An aspartate at the end of a helix, just where the chain turns into a loop, marks our site on a YCII-related domain-containing protein from an unclassified Novosphingobium. The binder is an antibody Fv. All structures and outcomes here come from computational prediction, and real binding may differ.

Target sequence: MGKYVMVVQSAAVPGKEAEYRDWYDAVHFHEICAIPGITGGRRLEPTGVAMGGDGPQSLVLYEIEADDPGAVMAEMAARSADGRITRSEFMDRSQSKLWIYADREMEG

Starting binder: VH: EVQLVESGGGLIQPGGSLRLSCAASGFTFSDYPMSWVRQAPGKGLEWVSVIYLTETAEYADSVKGRFTISRDNSKNTLYLQMSSLRAEDTAVYYCAREYLMSLDYWGQGTMVTVSS VL: DIQMTQSPFTLSASVGDRVTITCRASQSVKKFLNWYQQKPGKAPKLLIYAVSMLGSGVPSRFSGSESGTDFTLTISSLQPEDFATYYCQQGLEVPYTFGQGTKVEIK

Binder residues carry H: for the heavy chain or L: for the light chain, and target residues have no prefix. Numbering is sequential along each chain.

The aspartate is Asp82. At the start, H:Tyr52, H:Leu53 and H:Thr54 gather around it, and H:Leu53 hydrogen-bonds to it backbone to backbone. Along the adjoining loop, H:Pro33 touches Gly83, H:Tyr99 touches Thr86, and H:Asp31 forms a salt bridge with Arg87. On a separate helical stretch, H:Leu100 meets Val27, while L:Phe32 rests against His30, Cys33 and Ala34. Each round edits the best design so far, called the parent, and is judged against it.

## Round 1

H:Tyr52Arg + H:Glu98Ile + L:Met53Arg is predicted to bind better. H:Arg52 lies against Asp82 and Arg84 as the tyrosine did, although it brings a positive charge near Arg84. L:Arg53 reaches Ala26, where the methionine had no steady contact, and H:98 stays off the target with either side chain. Elsewhere, L:Lys31 gains His30 and L:Lys30 loses a hydrogen bond to the Ile38 backbone.

The added light-chain packing may help, but we cannot divide the credit. All three edits carry forward.

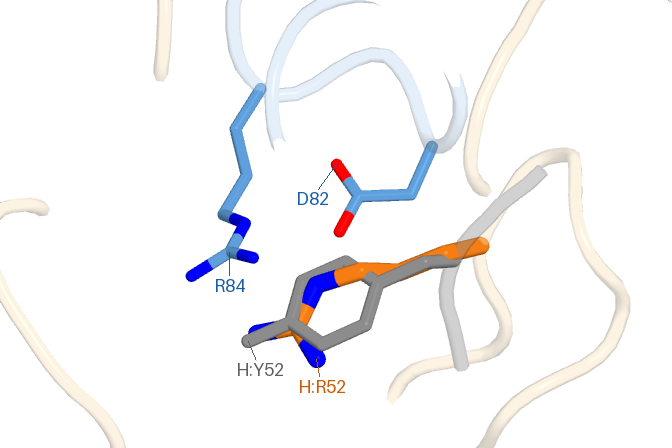
H:Tyr52Arg beside Asp82 and Arg84, with the old side chain gray, the new one orange and target residues blue, as in all the close-ups. The close-ups each come from a single predicted structure, whose polar contacts are dashed; only those that persist from model to model count as bonds in the text.

## Round 2

With H:Arg52Tyr + H:Met101Arg + L:Gly91Gln, the design is predicted to bind more tightly. H:Met101 only grazed Glu31 and Arg84. The arginine packs against Glu31, forms a salt bridge with it and hydrogen-bonds to the Arg84 backbone, linking both parts of the site. That plausibly outweighs its closeness to the positive Arg79.

H:Tyr52 keeps the same packing partners, and L:Gln91 has no steady contact. L:Ala50 picks up Ala26, while H:Thr54 loses Ala81 and L:Lys30 loses its bond to the Cys33 backbone. This variant becomes the parent.

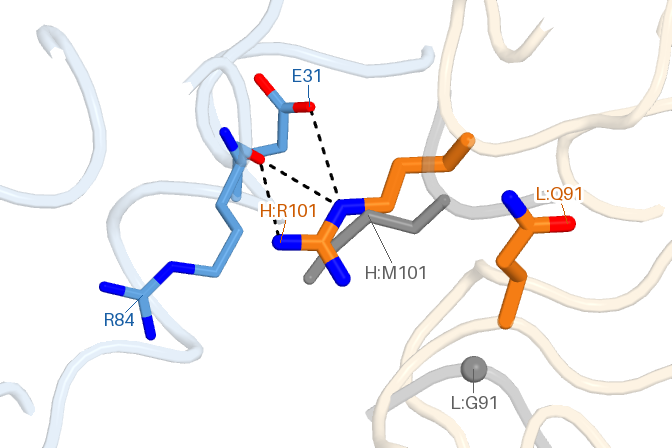
H:Met101Arg and L:Gly91Gln, shown with Glu31 and Arg84.

## Round 3

H:Arg101Ile + L:Arg53Met + L:Gln91Asn is predicted to bind worse. Isoleucine still touches Glu31, but a hydrocarbon side chain can supply neither the salt bridge nor the hydrogen bond to Arg84. Likewise, L:Met53 keeps Ala26 but gives up a salt bridge that L:Arg53 makes with Asp22 in the parent. L:91 remains out of contact.

Small gains at Ala81, Cys33 and Ala34 do not appear to compensate for the lost charge pairs. The parent stays.

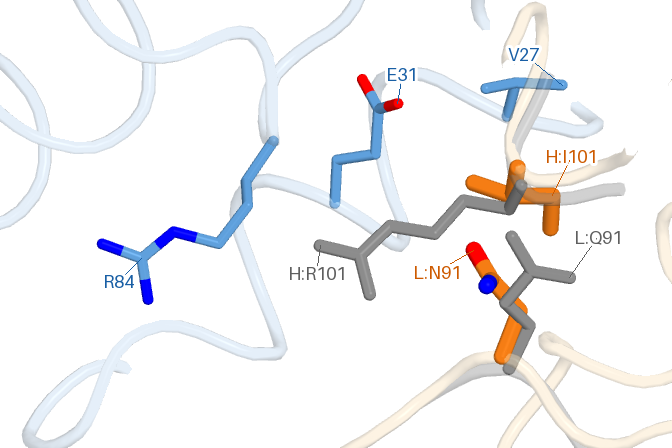
H:Arg101Ile and L:Gln91Asn, shown with Val27, Glu31 and Arg84.

## Round 4

The combination H:Tyr52Arg + H:Leu103Phe + L:Ser52Asn is predicted to bind better. H:Arg52 again takes over the tyrosine's packing on Asp82 and Arg84, and H:Thr54 regains Ala81. Neither H:103 nor L:52 has a steady target contact before or after.

The contacts explain little here. An indirect effect on loop shape is possible, and the arginine cannot be credited alone. The new parent includes all three edits.

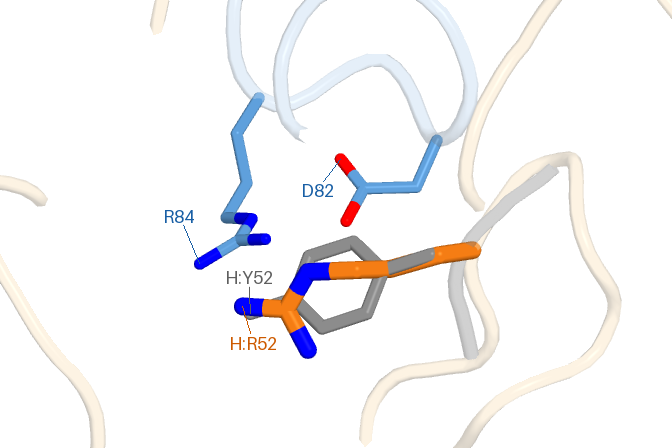
H:Tyr52Arg next to Asp82 and Arg84.

## Round 5

H:Arg101Asp + L:Lys31Gln + L:Phe32His is predicted to bind far more weakly. H:Asp101 hardly reaches Glu31, and both the salt bridge and the bond to Arg84 disappear. A short, negative side chain is probably a poor partner for glutamate.

L:Gln31 keeps the contact with His30. L:His32 hydrogen-bonds to the His30 backbone and trades Glu31 for Ala34, while packing elsewhere on Ala26, Thr86 and Arg87 is lost. The edits are dropped.

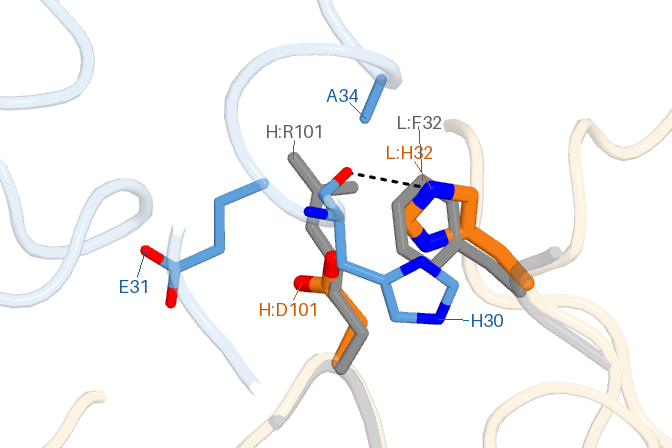
L:Phe32His and H:Arg101Asp with His30, Glu31 and Ala34, the old binder laid onto the new pose.

## Round 6

For H:Arg52Lys + H:Leu53Glu + L:Tyr49Glu, binding is predicted to be far worse. The variant has no reliable placement on the target, so we can reason only from the parent. There, H:Leu53 packs against Asp82, Gly83 and Arg87, and the framework residue L:Tyr49 covers Val27.

Glutamates would put negative charge beside Asp82 and against a nonpolar valine, both plausible costs. The lysine's share is unknown. We keep the parent.

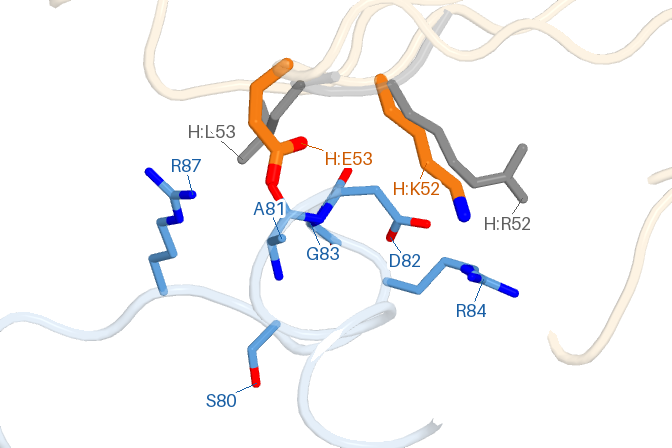
H:Leu53Glu and H:Arg52Lys with Ser80 to Arg84 and Arg87, the variant laid onto the parent's pose.

## Round 7

H:Arg101Ser + L:Phe32Tyr + L:Tyr49Asp is predicted to bind much more weakly, and its position on the target is uncertain. Serine lacks the reach and charge with which H:Arg101 engages Glu31. Aspartate replaces the ring over Val27 with a small charged group, and L:Tyr32 adds a hydroxyl to the ring that meets His30 and Glu31. Any of these could contribute, and none is kept.

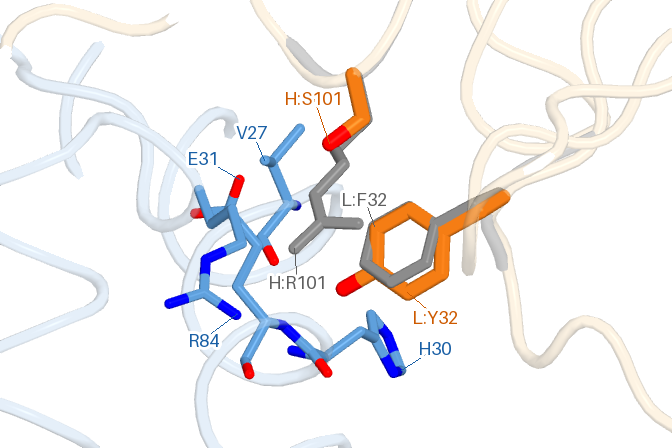
L:Phe32Tyr and H:Arg101Ser with Val27, His30, Glu31 and Arg84, the variant laid onto the parent's pose.

## Round 8

The variant H:Arg52Tyr + H:Glu55Leu + L:Arg53Ile is predicted to bind worse. H:Tyr52 preserves the packing on Asp82 and Arg84, and H:55 has no steady contact in either form. L:Ile53 still touches Ala26 but cannot pair with Asp22, and L:Ala50 slips off Ala26.

As in round 3, a nonpolar residue at L:53 accompanies a setback, suggesting that the charge matters there. The parent is unchanged.

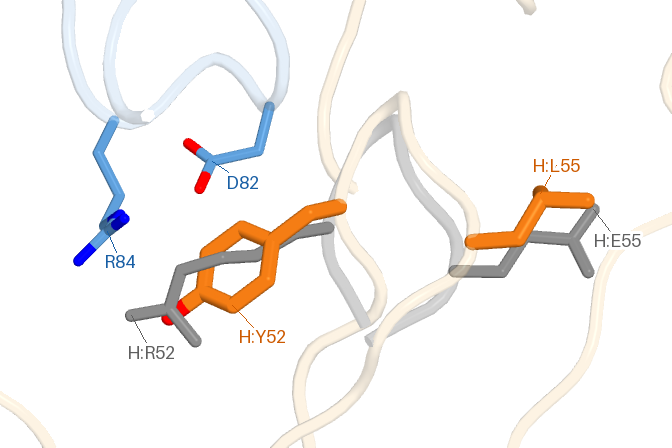
H:Arg52Tyr and H:Glu55Leu, shown with Asp82 and Arg84.

## Round 9

H:Leu53Ile + H:Tyr99Lys + L:Lys31Arg is predicted to bind far worse. Isoleucine retains the backbone hydrogen bond and packing with Asp82, but loses Gly83 and Arg87. It branches closer to the backbone than leucine, so equal size need not give equal fit.

H:Lys99 loses the tyrosine's contact with Thr86, while L:Arg31 still meets His30. Thinner packing along the target loop is the likely cost, and the variant is set aside.

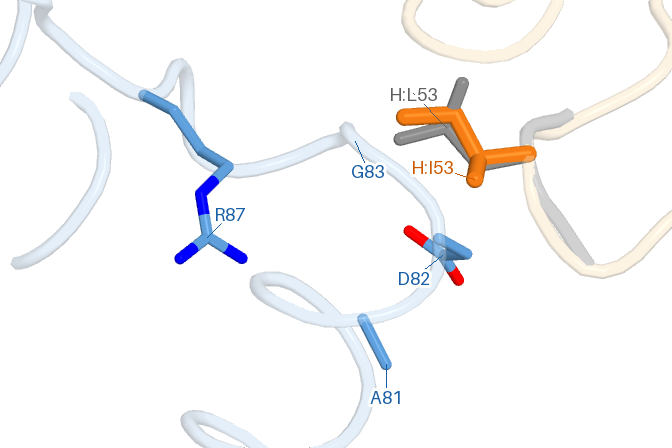
H:Leu53Ile beside Ala81, Asp82, Gly83 and Arg87.

## Round 10

With H:Tyr99Arg + L:Tyr49Trp + L:Ala50Phe, the binder is predicted to bind far more weakly, and no dependable pose emerges. In the parent, L:Tyr49 and L:Ala50 sit on the adjacent Val27 and Ala26. Enlarging both may crowd the helix. H:Arg99 also removes the ring that touches Thr86, so crowding is only one candidate. The parent stands.

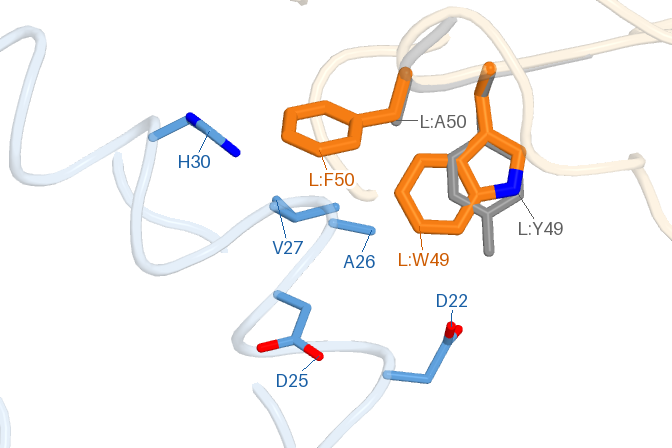
L:Ala50Phe and L:Tyr49Trp with Asp22, Asp25, Ala26, Val27 and His30, the variant laid onto the parent's pose.

## Round 11

H:Asp31Ser + H:Leu100Glu + L:Ala50Ser is predicted to bind more weakly. H:Asp31 only brushes Arg87 in this parent, and serine has no steady contact. H:Glu100 stays on Val27 but exchanges packing on Thr86 for a backbone hydrogen bond. L:Ser50 similarly exchanges packing on Ala26 for a bond to its backbone.

New hydrogen bonds need not be gains, because polar groups must shed water to form them. Nonpolar side chains may suit this patch better. We retain the parent.

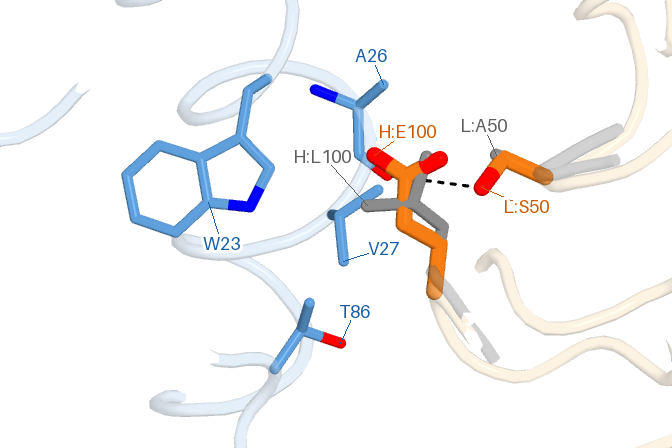
H:Leu100Glu and L:Ala50Ser, shown with Trp23, Ala26, Val27 and Thr86.

## Round 12

L:Phe32His + L:Arg53Ile + L:Leu92Phe is predicted to bind much worse, with no trustworthy pose. The edits put a smaller, more polar ring where L:Phe32 meets His30 and Glu31, remove the charge that pairs with Asp22, and enlarge a residue that only skims Ala34. The first two also appear in earlier setbacks, but never alone. Nothing carries forward.

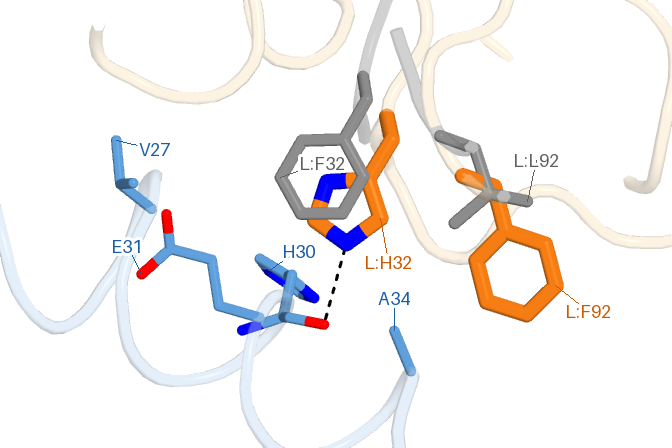
L:Phe32His and L:Leu92Phe, shown with Val27, His30, Glu31 and Ala34.

## Round 13

The set H:Arg52Tyr + H:Arg101Ile + L:Lys31Arg is predicted to bind far more weakly. H:Ile101 touches His30 and Glu31, but the salt bridge and the Arg84 hydrogen bond are gone. L:Arg31 loses His30, while H:Tyr52 keeps its usual partners.

The binder gains contact at Cys33 and Ala34 and loses some at Ala26, Thr86 and Arg87. This resembles round 5 and suggests that H:Arg101 helps hold the pose. The parent remains.

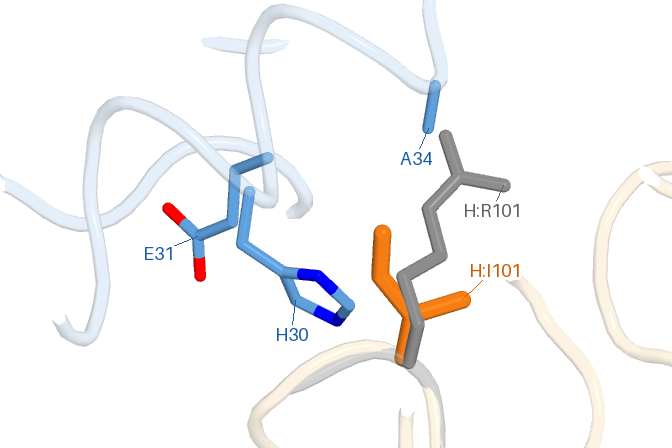
H:Arg101Ile with His30, Glu31 and Ala34, the old binder laid onto the new pose.

## Round 14

Binding is predicted to be far worse for H:Arg52His + H:Leu53Ala + L:Leu92Pro, which cannot be placed with confidence. Both heavy-chain edits shorten side chains that cover Asp82 and its loop, and alanine probably cannot span Gly83 and Arg87 as leucine does. Proline might also reshape the light-chain loop near Ala34. These edits are discarded.

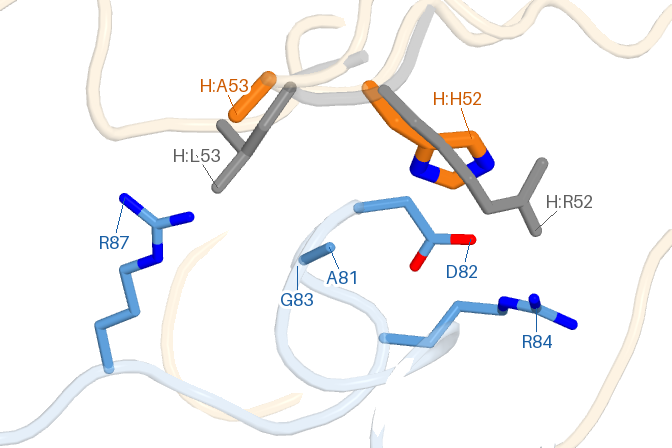
H:Arg52His and H:Leu53Ala with Ala81 to Arg84 and Arg87, the variant laid onto the parent's pose.

## Round 15

H:Arg52Gln + H:Thr54Tyr + H:Arg101Lys is predicted to bind much more weakly. H:Gln52 keeps Asp82 but loses Arg84, and H:Tyr54 keeps Ala81 but loses Asp82. H:Lys101 preserves the packing on Glu31 and the bond to the Arg84 backbone, yet forms no salt bridge. H:Leu100 gains a backbone hydrogen bond to Thr86.

Arginine's broad guanidinium group may serve two partners more readily than lysine's single amine, though the lost packing could matter as much. We stay with the parent.

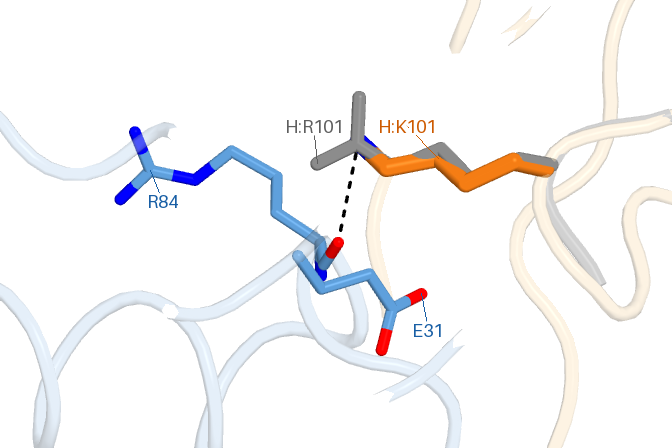
H:Arg101Lys beside Glu31 and Arg84.

## Round 16

H:Pro33His + H:Leu53Thr + L:Phe32Ala is predicted to bind far worse, and the model finds no convincing pose. In the parent, H:Pro33 and H:Leu53 both lie against Gly83. Histidine may be too bulky for that close approach, and threonine too short to replace leucine. Alanine meanwhile removes the ring against His30 and Glu31. The parent is kept.

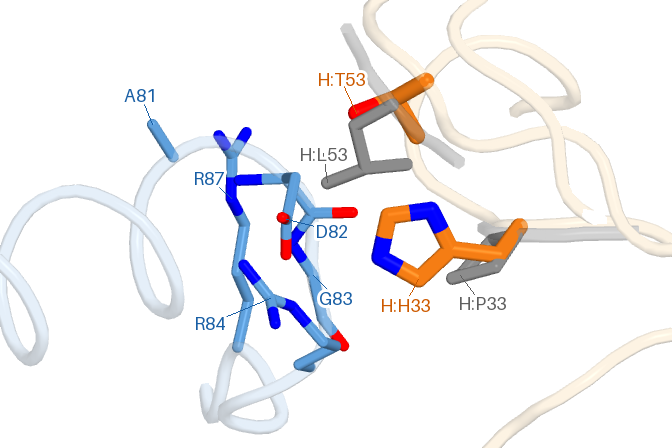
H:Leu53Thr and H:Pro33His with Ala81 to Arg84 and Arg87, the variant laid onto the parent's pose.

## Round 17

With H:Arg52Lys + H:Leu100Tyr + L:Tyr49Leu, the design is predicted to bind far more weakly and has no well-defined pose. H:Leu100 and L:Tyr49 both contact Val27 in the parent, and swapping their side chains may spoil the fit despite a similar overall chemistry. The lysine also alters the side chain against Asp82 and Arg84. These edits are not adopted.

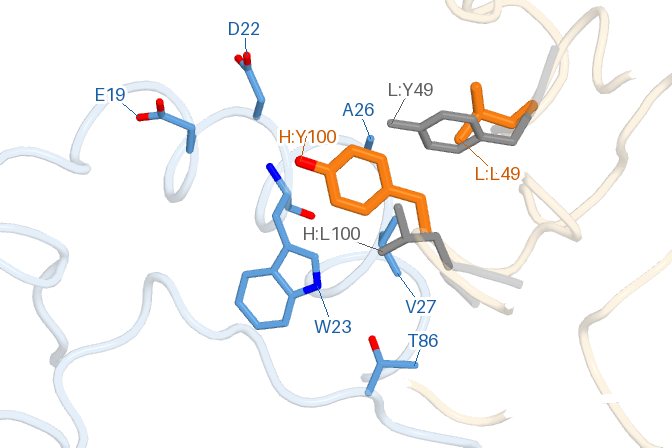
H:Leu100Tyr and L:Tyr49Leu, shown with Glu19, Asp22, Trp23, Ala26, Val27 and Thr86.

## What the target wants

The best design is the one made in round 4. It has a confidently modelled interface and is predicted to bind far better than the start. It carries H:Tyr52Arg + H:Glu98Ile + H:Met101Arg + H:Leu103Phe + L:Ser52Asn + L:Met53Arg + L:Gly91Gln.

Final binder: VH: EVQLVESGGGLIQPGGSLRLSCAASGFTFSDYPMSWVRQAPGKGLEWVSVIRLTETAEYADSVKGRFTISRDNSKNTLYLQMSSLRAEDTAVYYCARIYLRSFDYWGQGTMVTVSS VL: DIQMTQSPFTLSASVGDRVTITCRASQSVKKFLNWYQQKPGKAPKLLIYAVNRLGSGVPSRFSGSESGTDFTLTISSLQPEDFATYYCQQQLEVPYTFGQGTKVEIK

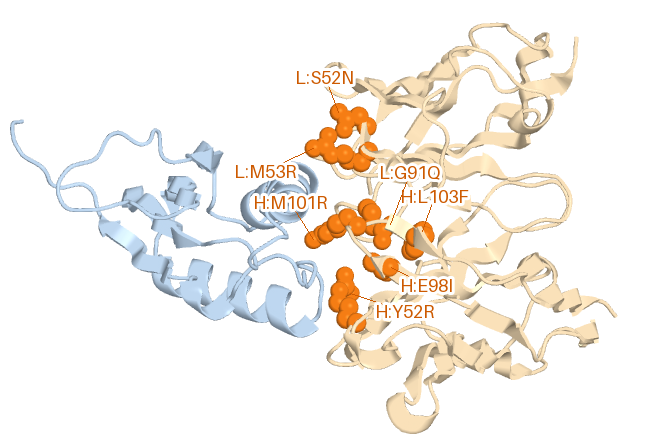
The whole final complex, with the target pale blue, the binder pale orange and the side chains that differ from the start as orange spheres.

Because edits always come in groups, each positional preference is an inference. Most consistently, the predictions favor arginines facing the target's acidic residues: H:Arg101 to join Glu31 and the Arg84 backbone, and L:Arg53 to pair with Asp22.

Around Asp82 and its loop, they favor H:Leu53, with its backbone bond and broad packing, supported by compact H:Pro33 and H:Thr54 and aromatic H:Tyr99. H:52 appears to need a large side chain touching both Asp82 and Arg84. Tyrosine and arginine both do this, with a tentative preference for arginine.

On the helical stretch, they favor largely nonpolar packing: small L:Ala50 on Ala26, H:Leu100 and L:Tyr49 on Val27, and L:Phe32 on His30 and Glu31, with L:Lys31 alongside.

The predictions argue against replacing either salt-bridging arginine, placing acids against Glu31, Asp82 or Val27, shrinking or reshaping H:Leu53, and adding bulk over Ala26 or Gly83.